# Designing a minibinder against a Micrococcales Clp R domain-containing protein

The site on this Clp R domain-containing protein posed a mixed chemical problem: aliphatic and aromatic side chains lay among arginines, so a binder had to cover greasy surface while accommodating positive charge. The starting design was a 75-residue helical minibinder. All structures and binding outcomes here were computed, with no experiment behind them.

Target sequence (possibly one domain of the protein): MSESIPNPGLSGSIRGVALAAIVEAQRQGLAIVEAEHVLLALAGDRHTSVGRFLEEHGLDHAAVLDALRQERVRSLQAVGVAPRDAKTLSATRIQRPRWGASARTAFDRAQKAASRFRRGPHRLTAFDLLHGILGAELGTVPRALAFAGVDRRALRDDVAARVGLGDAPAANP

Starting binder: DSVAEFEKAFIRFDKMSDFEKKEILKTFRKARKNKDYEKLKALAKYFGMSLDQAYFFFWLEGLLFNDDDDDDDDD

Predicted complex (target, then binder):
Amino acid sequence: MSESIPNPGLSGSIRGVALAAIVEAQRQGLAIVEAEHVLLALAGDRHTSVGRFLEEHGLDHAAVLDALRQERVRSLQAVGVAPRDAKTLSATRIQRPRWGASARTAFDRAQKAASRFRRGPHRLTAFDLLHGILGAELGTVPRALAFAGVDRRALRDDVAARVGLGDAPAANP
Amino acid sequence: DSVAEFEKAFIRFDKMSDFEKKEILKTFRKARKNKDYEKLKALAKYFGMSLDQAYFFFWLEGLLFNDDDDDDDDD
């Protein structure tokens, strides 16, 4: 992943993750950057603590990509569409993919959680973003993780504990 | 090409002072609310991006600029 972005000063930063997510959507020929592409971007940078965390939980880039591919096959079959039709739709590289609602919601969720639990100046981190992604109860990411045998909520709690986000009492969302 | 455009925009914005960043973000939000497309296009052009890319870029930079719980720019 970092080898697709020539500026190593952005590695591990939120801005660097955003650049890598664009690349992930482009590699799949997609017009929209979604939360799954942000997850792939996080998993793809093994030089970061979040990338190593995901790898330790069986969610390295290859594993995430495979989980997403299986989710896509299952979802298309459920509506009667053969995987070949989906492949045809993704044949052309889109130079400027748009940013989808699932990705925007993940960033927003990450920022809101970080703001609630950390006092004073702080920077939004890649772990905050992973926490935000894992907060989605519906959609491609939760379905793909379920297919991979990953307990999304337990994983999210592990992320929160690592960055101090999960110490809220029962009244938290 | 989109990656190179965003990278250059991120670097240019990061070199600005906190005051300049705040003023640019405020200007973008006001122009978006008022549908001032000429100003939105001018901002996008200054940062070397298409308008669609600029919408996400300035939204993200606005998120990242907030380092306290003082973010009160509700819609």

Each trial mutated the parent sequence, meaning the best design up to that point. Target residues are labelled as such; all others belong to the binder.

## 1. Trp59→Glu

Trp59, in helix 4, packed against target Arg104 and Phe107. The Glu variant was predicted to bind less tightly than the parent sequence and was dropped. In a shifted pose, Glu59 touched target Trp99 and formed a salt bridge with target Arg104, but left target Phe107. The ion pair apparently could not replace aromatic packing.

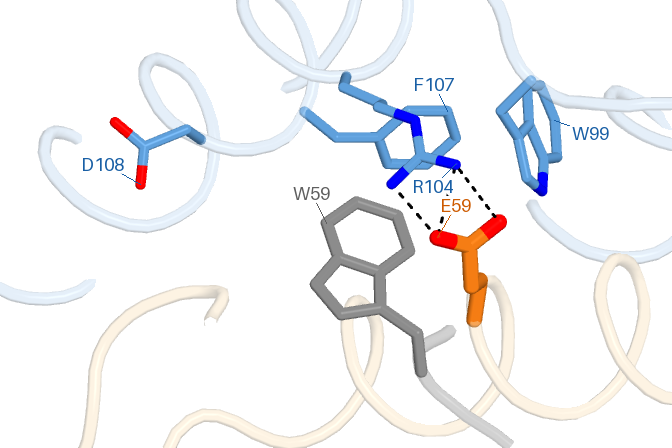
Trp59→Glu beside target Trp99, Arg104, Phe107 and Asp108, with the old side chain gray, the new one orange and target residues blue. Throughout, dashed lines are the polar contacts of just the one model drawn; the discussion ignores those that don't recur across predictions.

## 2. Phe6→Asn

Phe6, in helix 1, rested on target Leu19 and Ile22. With Asn, predicted binding came out far weaker, and the parent sequence stayed. No reliable pose emerged. A small polar amide was probably a poor cover for this aliphatic patch.

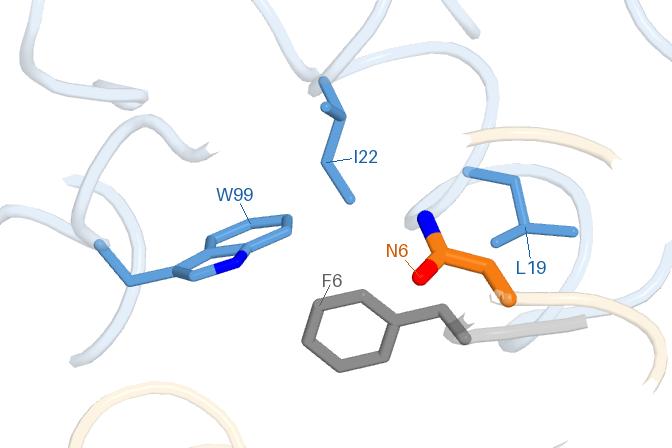
Phe6→Asn, overlaid on the earlier pose, near target Leu19, Ile22 and Trp99.

## 3. Glu7→Lys, Gln53→Thr, Glu61→Asp, Asp67→Glu

Glu7 hydrogen-bonded to target Asn7 and touched target Leu19, Gln53 lay against target Arg96, and Glu61 paired with target Arg15. Asp67 had no lasting contact. Modelled binding deteriorated sharply, and the set was discarded. The variant could not be placed with confidence. Charge reversal at 7 or a shorter reach at 61 may have hurt, but neither was tested alone.

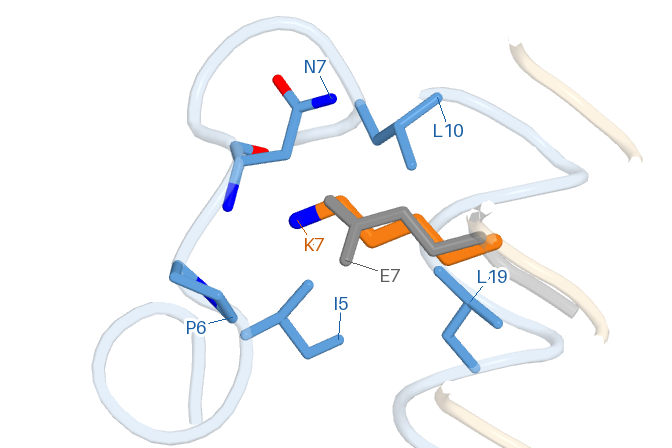
Glu7→Lys, overlaid on the earlier pose, near target Asn7, Leu10 and Leu19.

## 4. Trp59→Phe

Trp59 still lay against target Arg104 and Phe107. Predicted affinity increased with Phe, and this variant became the parent sequence. Phe59 kept both partners and added target Trp99. As the pose shifted, Phe6 reached target Pro97, Asp14 paired with target Arg15 and Asp52 met target Arg96, while Ser2, Val3 and Glu5 lost contacts. The smaller ring seemingly fitted better while keeping the aromatic packing that Glu had lacked.

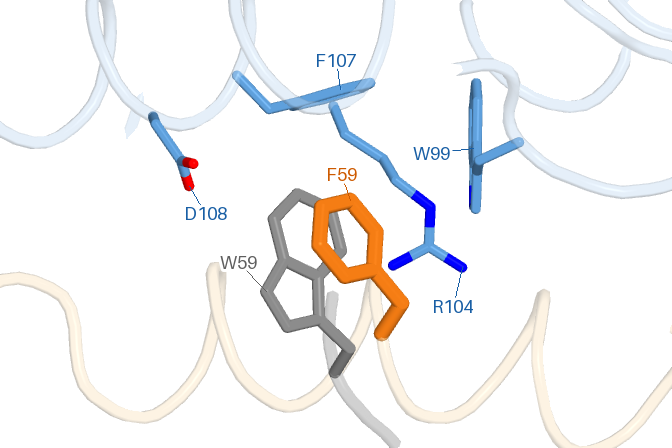
Trp59→Phe among target Trp99, Arg104, Phe107 and Asp108.

## 5. Asp52→Tyr

Asp52, in helix 4, formed a salt bridge with target Arg96. Swapping in Tyr impaired predicted binding, so Asp stayed. Tyr52 still touched the arginine but could not pair with its charge. The pose moved, separating Asp14 from target Arg15 and Leu60 from target Ala18. Charge likely mattered more than bulk here.

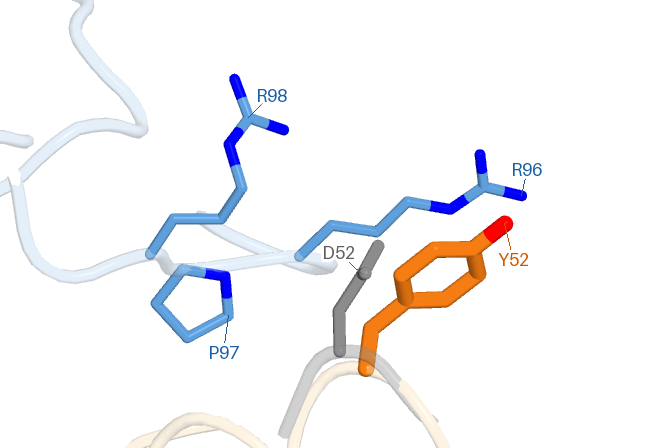
Asp52→Tyr beside target Arg96, Pro97 and Arg98.

## 6. Gln53→Glu

Gln53 had no persistent target contact in the current parent sequence. The Glu variant was expected to bind about equally well and was not adopted. Glu53 only grazed target Arg96 and Pro97, probably too loosely for its charge to help.

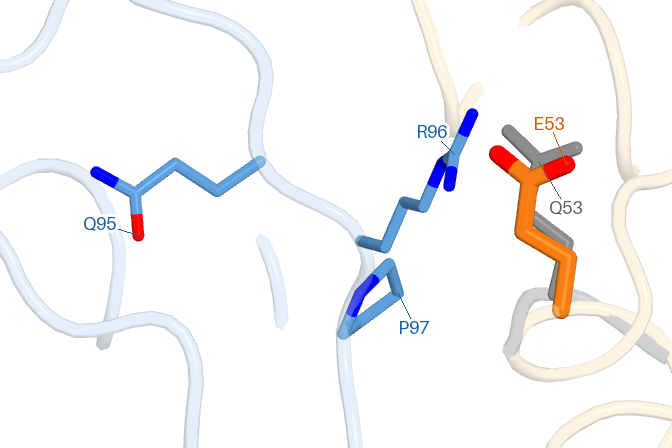
Gln53→Glu near target Gln95, Arg96 and Pro97.

## 7. Leu63→Met

Leu63, in helix 4, packed against target Phe107 and Gln111. With Met, computed binding came out about equal, and Leu was retained. Met63 kept the same partners, suggesting that either hydrophobic chain could serve. Elsewhere, Leu60 gained target Trp99 and Glu7 lost target Leu10.

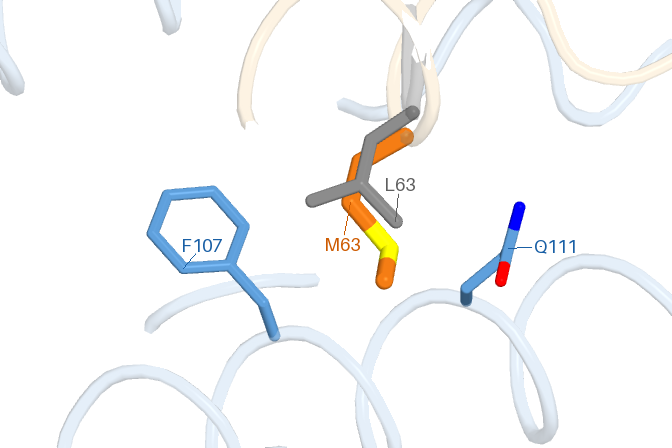
Leu63→Met beside target Phe107 and Gln111.

## 8. Asp1→Ser, Glu5→Asp

Neither N-terminal Asp1 nor Glu5 in helix 1 touched the target consistently. Modelled binding improved, and both mutations entered the parent sequence. The new residues made no stable contacts either, while Val3 loosened from target Leu19 and Glu7 from target Leu10. The contacts did not explain the gain.

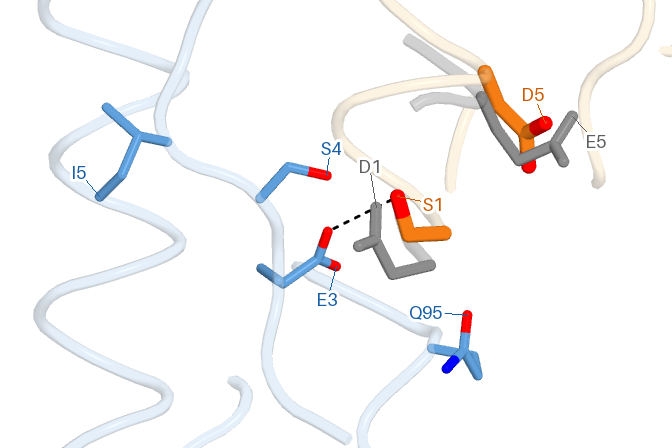
Asp1→Ser and Glu5→Asp, with target Glu3, Ser4, Ile5 and Gln95.

## 9. Phe10→Asp, Phe13→Ile, Phe56→Tyr, Asn66→Phe

Phe10 covered target Arg15 and Leu19. Phe56 nestled among target Ile22, Val33, Pro97, Arg98 and Trp99, with a backbone hydrogen bond to the last. Phe13 brushed target Arg15, and Asn66 target Gln111. Predicted affinity fell steeply, and the set was rejected.

The binder adopted a different pose: Asp10 paired with target Arg104, Tyr56 met target Gln111 and Leu124, and Ile13 and Phe66 found no regular partner. Adding charge and a hydroxyl at hydrophobic contacts plausibly undid the original fit, though no single mutation could be blamed.

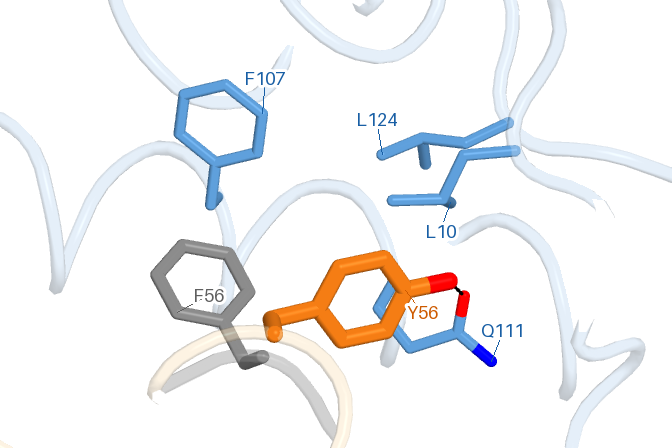
Phe56→Tyr, with the old binder overlaid on the new pose, near target Leu10, Phe107, Gln111 and Leu124.

## 10. Phe56→Val, Phe59→Leu, Phe65→Ala, Asp68→Glu

Phe56 filled its pocket, and Phe59 lay against target Trp99, Arg104 and Phe107. Phe65 had no lasting contact, and Asp68 skimmed target Gly120. Together, the mutations severely impaired predicted binding and were discarded. No dependable pose was found. Losing the interface rings was a likely cause, although Ala65 might also have disturbed the binder's fold.

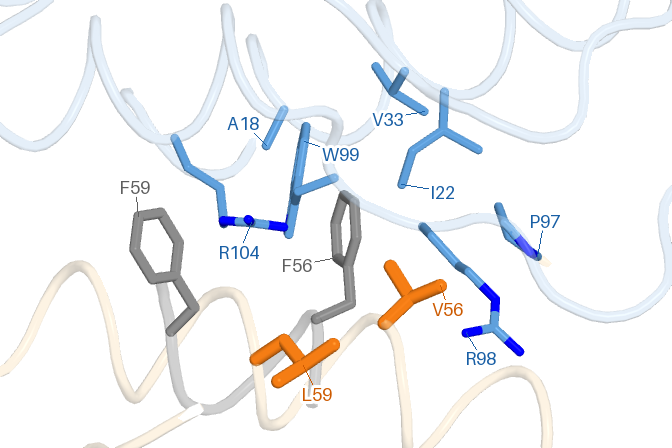
Phe56→Val and Phe59→Leu, with target Ile22, Val33, Pro97, Trp99 and Arg104.

## 11. Asp67→Val, Asp73→Asn

In the acidic tail, Asp67 lightly touched target Gln111 and Asp73 had no fixed partner. The variant was predicted to bind about as well as the parent sequence, which was kept. Neither new residue engaged the target, so these charges appeared dispensable.

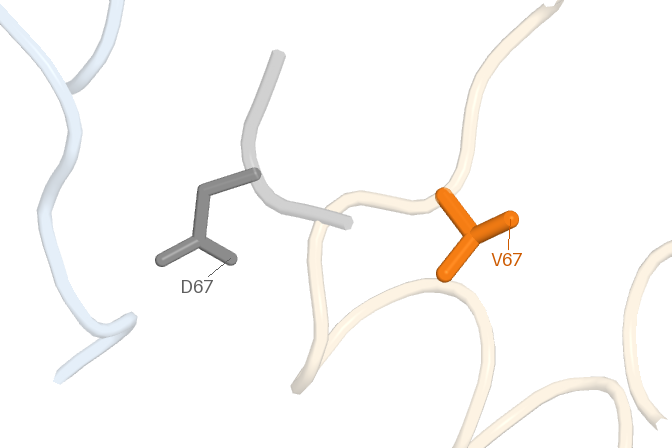
Asp67→Val, with the old binder overlaid on the new pose and no target residue close enough to draw.

## 12. Phe56→Leu, Leu60→Ile

Phe56 reached target Val33 in its pocket, while Leu60 touched target Arg15, Ala18 and Phe107. Computed binding came out weaker with this pair, and it was dropped. Leu56 kept most partners but lost target Val33, and Ile60 traded target Arg15 for Trp99. Ser2 and Phe6 also left target Pro97. Leu may have underfilled the pocket, but the branching of Ile could have contributed too.

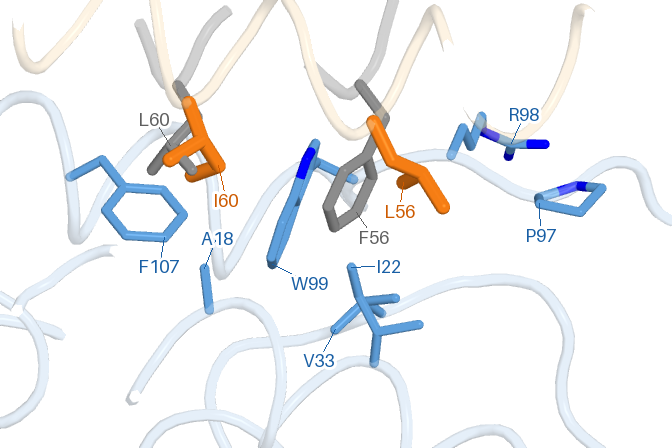
Phe56→Leu and Leu60→Ile, with target Ala18, Ile22, Val33, Trp99 and Phe107.

## 13. Val3→Asn, Glu61→Lys, Leu64→Met, Asn66→Lys

Glu61 paired with target Arg15, and Leu64 packed against target Ile14 and Leu124. Val3 grazed target Leu19 and Val23, and Asn66 target Gln111. Modelled binding deteriorated greatly, leaving the parent sequence in place. No credible pose resulted. Repulsion between Lys61 and target Arg15 was a plausible but unisolated cause.

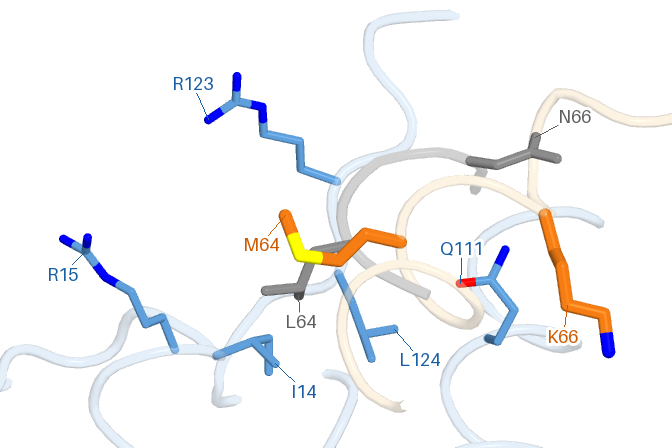
Leu64→Met and Asn66→Lys, with target Ile14, Arg15, Gln111, Arg123 and Leu124.

## 14. Glu7→Met, Leu63→Ile

Glu7 hydrogen-bonded to the backbone of target Asn7 and touched target Leu19, while Leu63 lay against target Phe107 and Gln111. Predicted affinity decreased, and the pair was not kept. The binder docked differently, with Met7 on target Arg104 and Ile63 on target Ala18 and Leu19. Losing the Glu7 hydrogen bond may have helped dislodge helix 1.

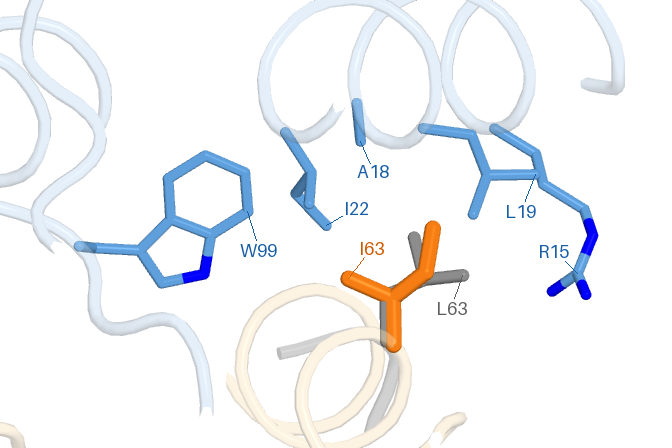
Leu63→Ile, with the old binder overlaid on the new pose, near target Arg15, Ala18, Leu19, Ile22 and Trp99.

## 15. Ser50→Asn, Leu63→Ile, Asp67→Val, Asp73→Asn

Ser50, in the loop before helix 4, had no stable contact, nor did Asp73. Leu63 touched target Phe107 and Gln111, and Asp67 brushed the latter. The combination boosted predicted binding and was carried forward.

Asn50 hydrogen-bonded to the backbone of target Gln95, and Gln53 gained target Pro97. Ile63 left target Phe107 but packed against target Gln111, with a backbone hydrogen bond to it. Val67 and Asn73 remained unengaged. Since that pair had been neutral in trial 11, Asn50, Ile63 or both probably supplied the gain. Ile63 was evidently tolerable here, casting more suspicion on Met7 in trial 14.

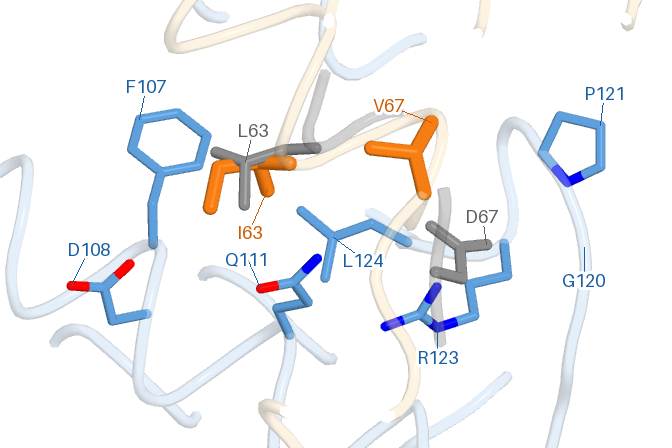
Leu63→Ile and Asp67→Val, with target Phe107, Gln111, Gly120 and Leu124.

## The resulting design and what the target favored

The best design came from trial 15 and carried Asp1→Ser, Glu5→Asp, Ser50→Asn, Trp59→Phe, Leu63→Ile, Asp67→Val and Asp73→Asn. It was predicted to bind far better than the starting design, with a confidently modelled interface.

Final binder: SSVADFEKAFIRFDKMSDFEKKEILKTFRKARKNKDYEKLKALAKYFGMNLDQAYFFFFLEGILFNVDDDDDNDD

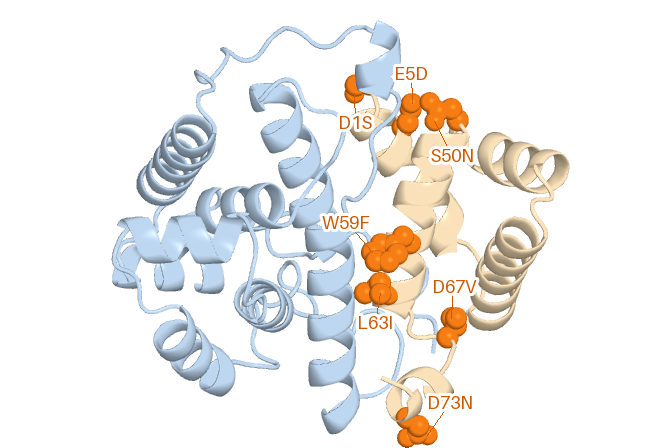
The final complex, with the target pale blue, the binder pale orange and side chains that differ from the start as orange spheres.

The predictions favored a hydrophobic face built from helices 1 and 4. Phe6 and Phe10 covered the patch around target Leu19, Phe56 filled the pocket lined by target Ile22, Val33 and Trp99, and position 59 preferred Phe to Trp or Glu beside target Phe107. Aliphatic residues at 60, 63 and 64 completed the face. Support was clearest at 6 and 59, which were mutated alone.

Around this face, the models favored acids that reached target arginines, with Asp52 at Arg96 and Asp14 and Glu61 at Arg15. Hydrogen-bonding groups such as Asn50 suited the target loop around Gln95, while positions 67 and 73 tolerated losing their charge. The predictions argued against replacing interface rings with small or polar side chains and against removing the acid at 52. Less certainly, they also disfavored replacing Glu7 or placing a positive charge opposite target Arg15.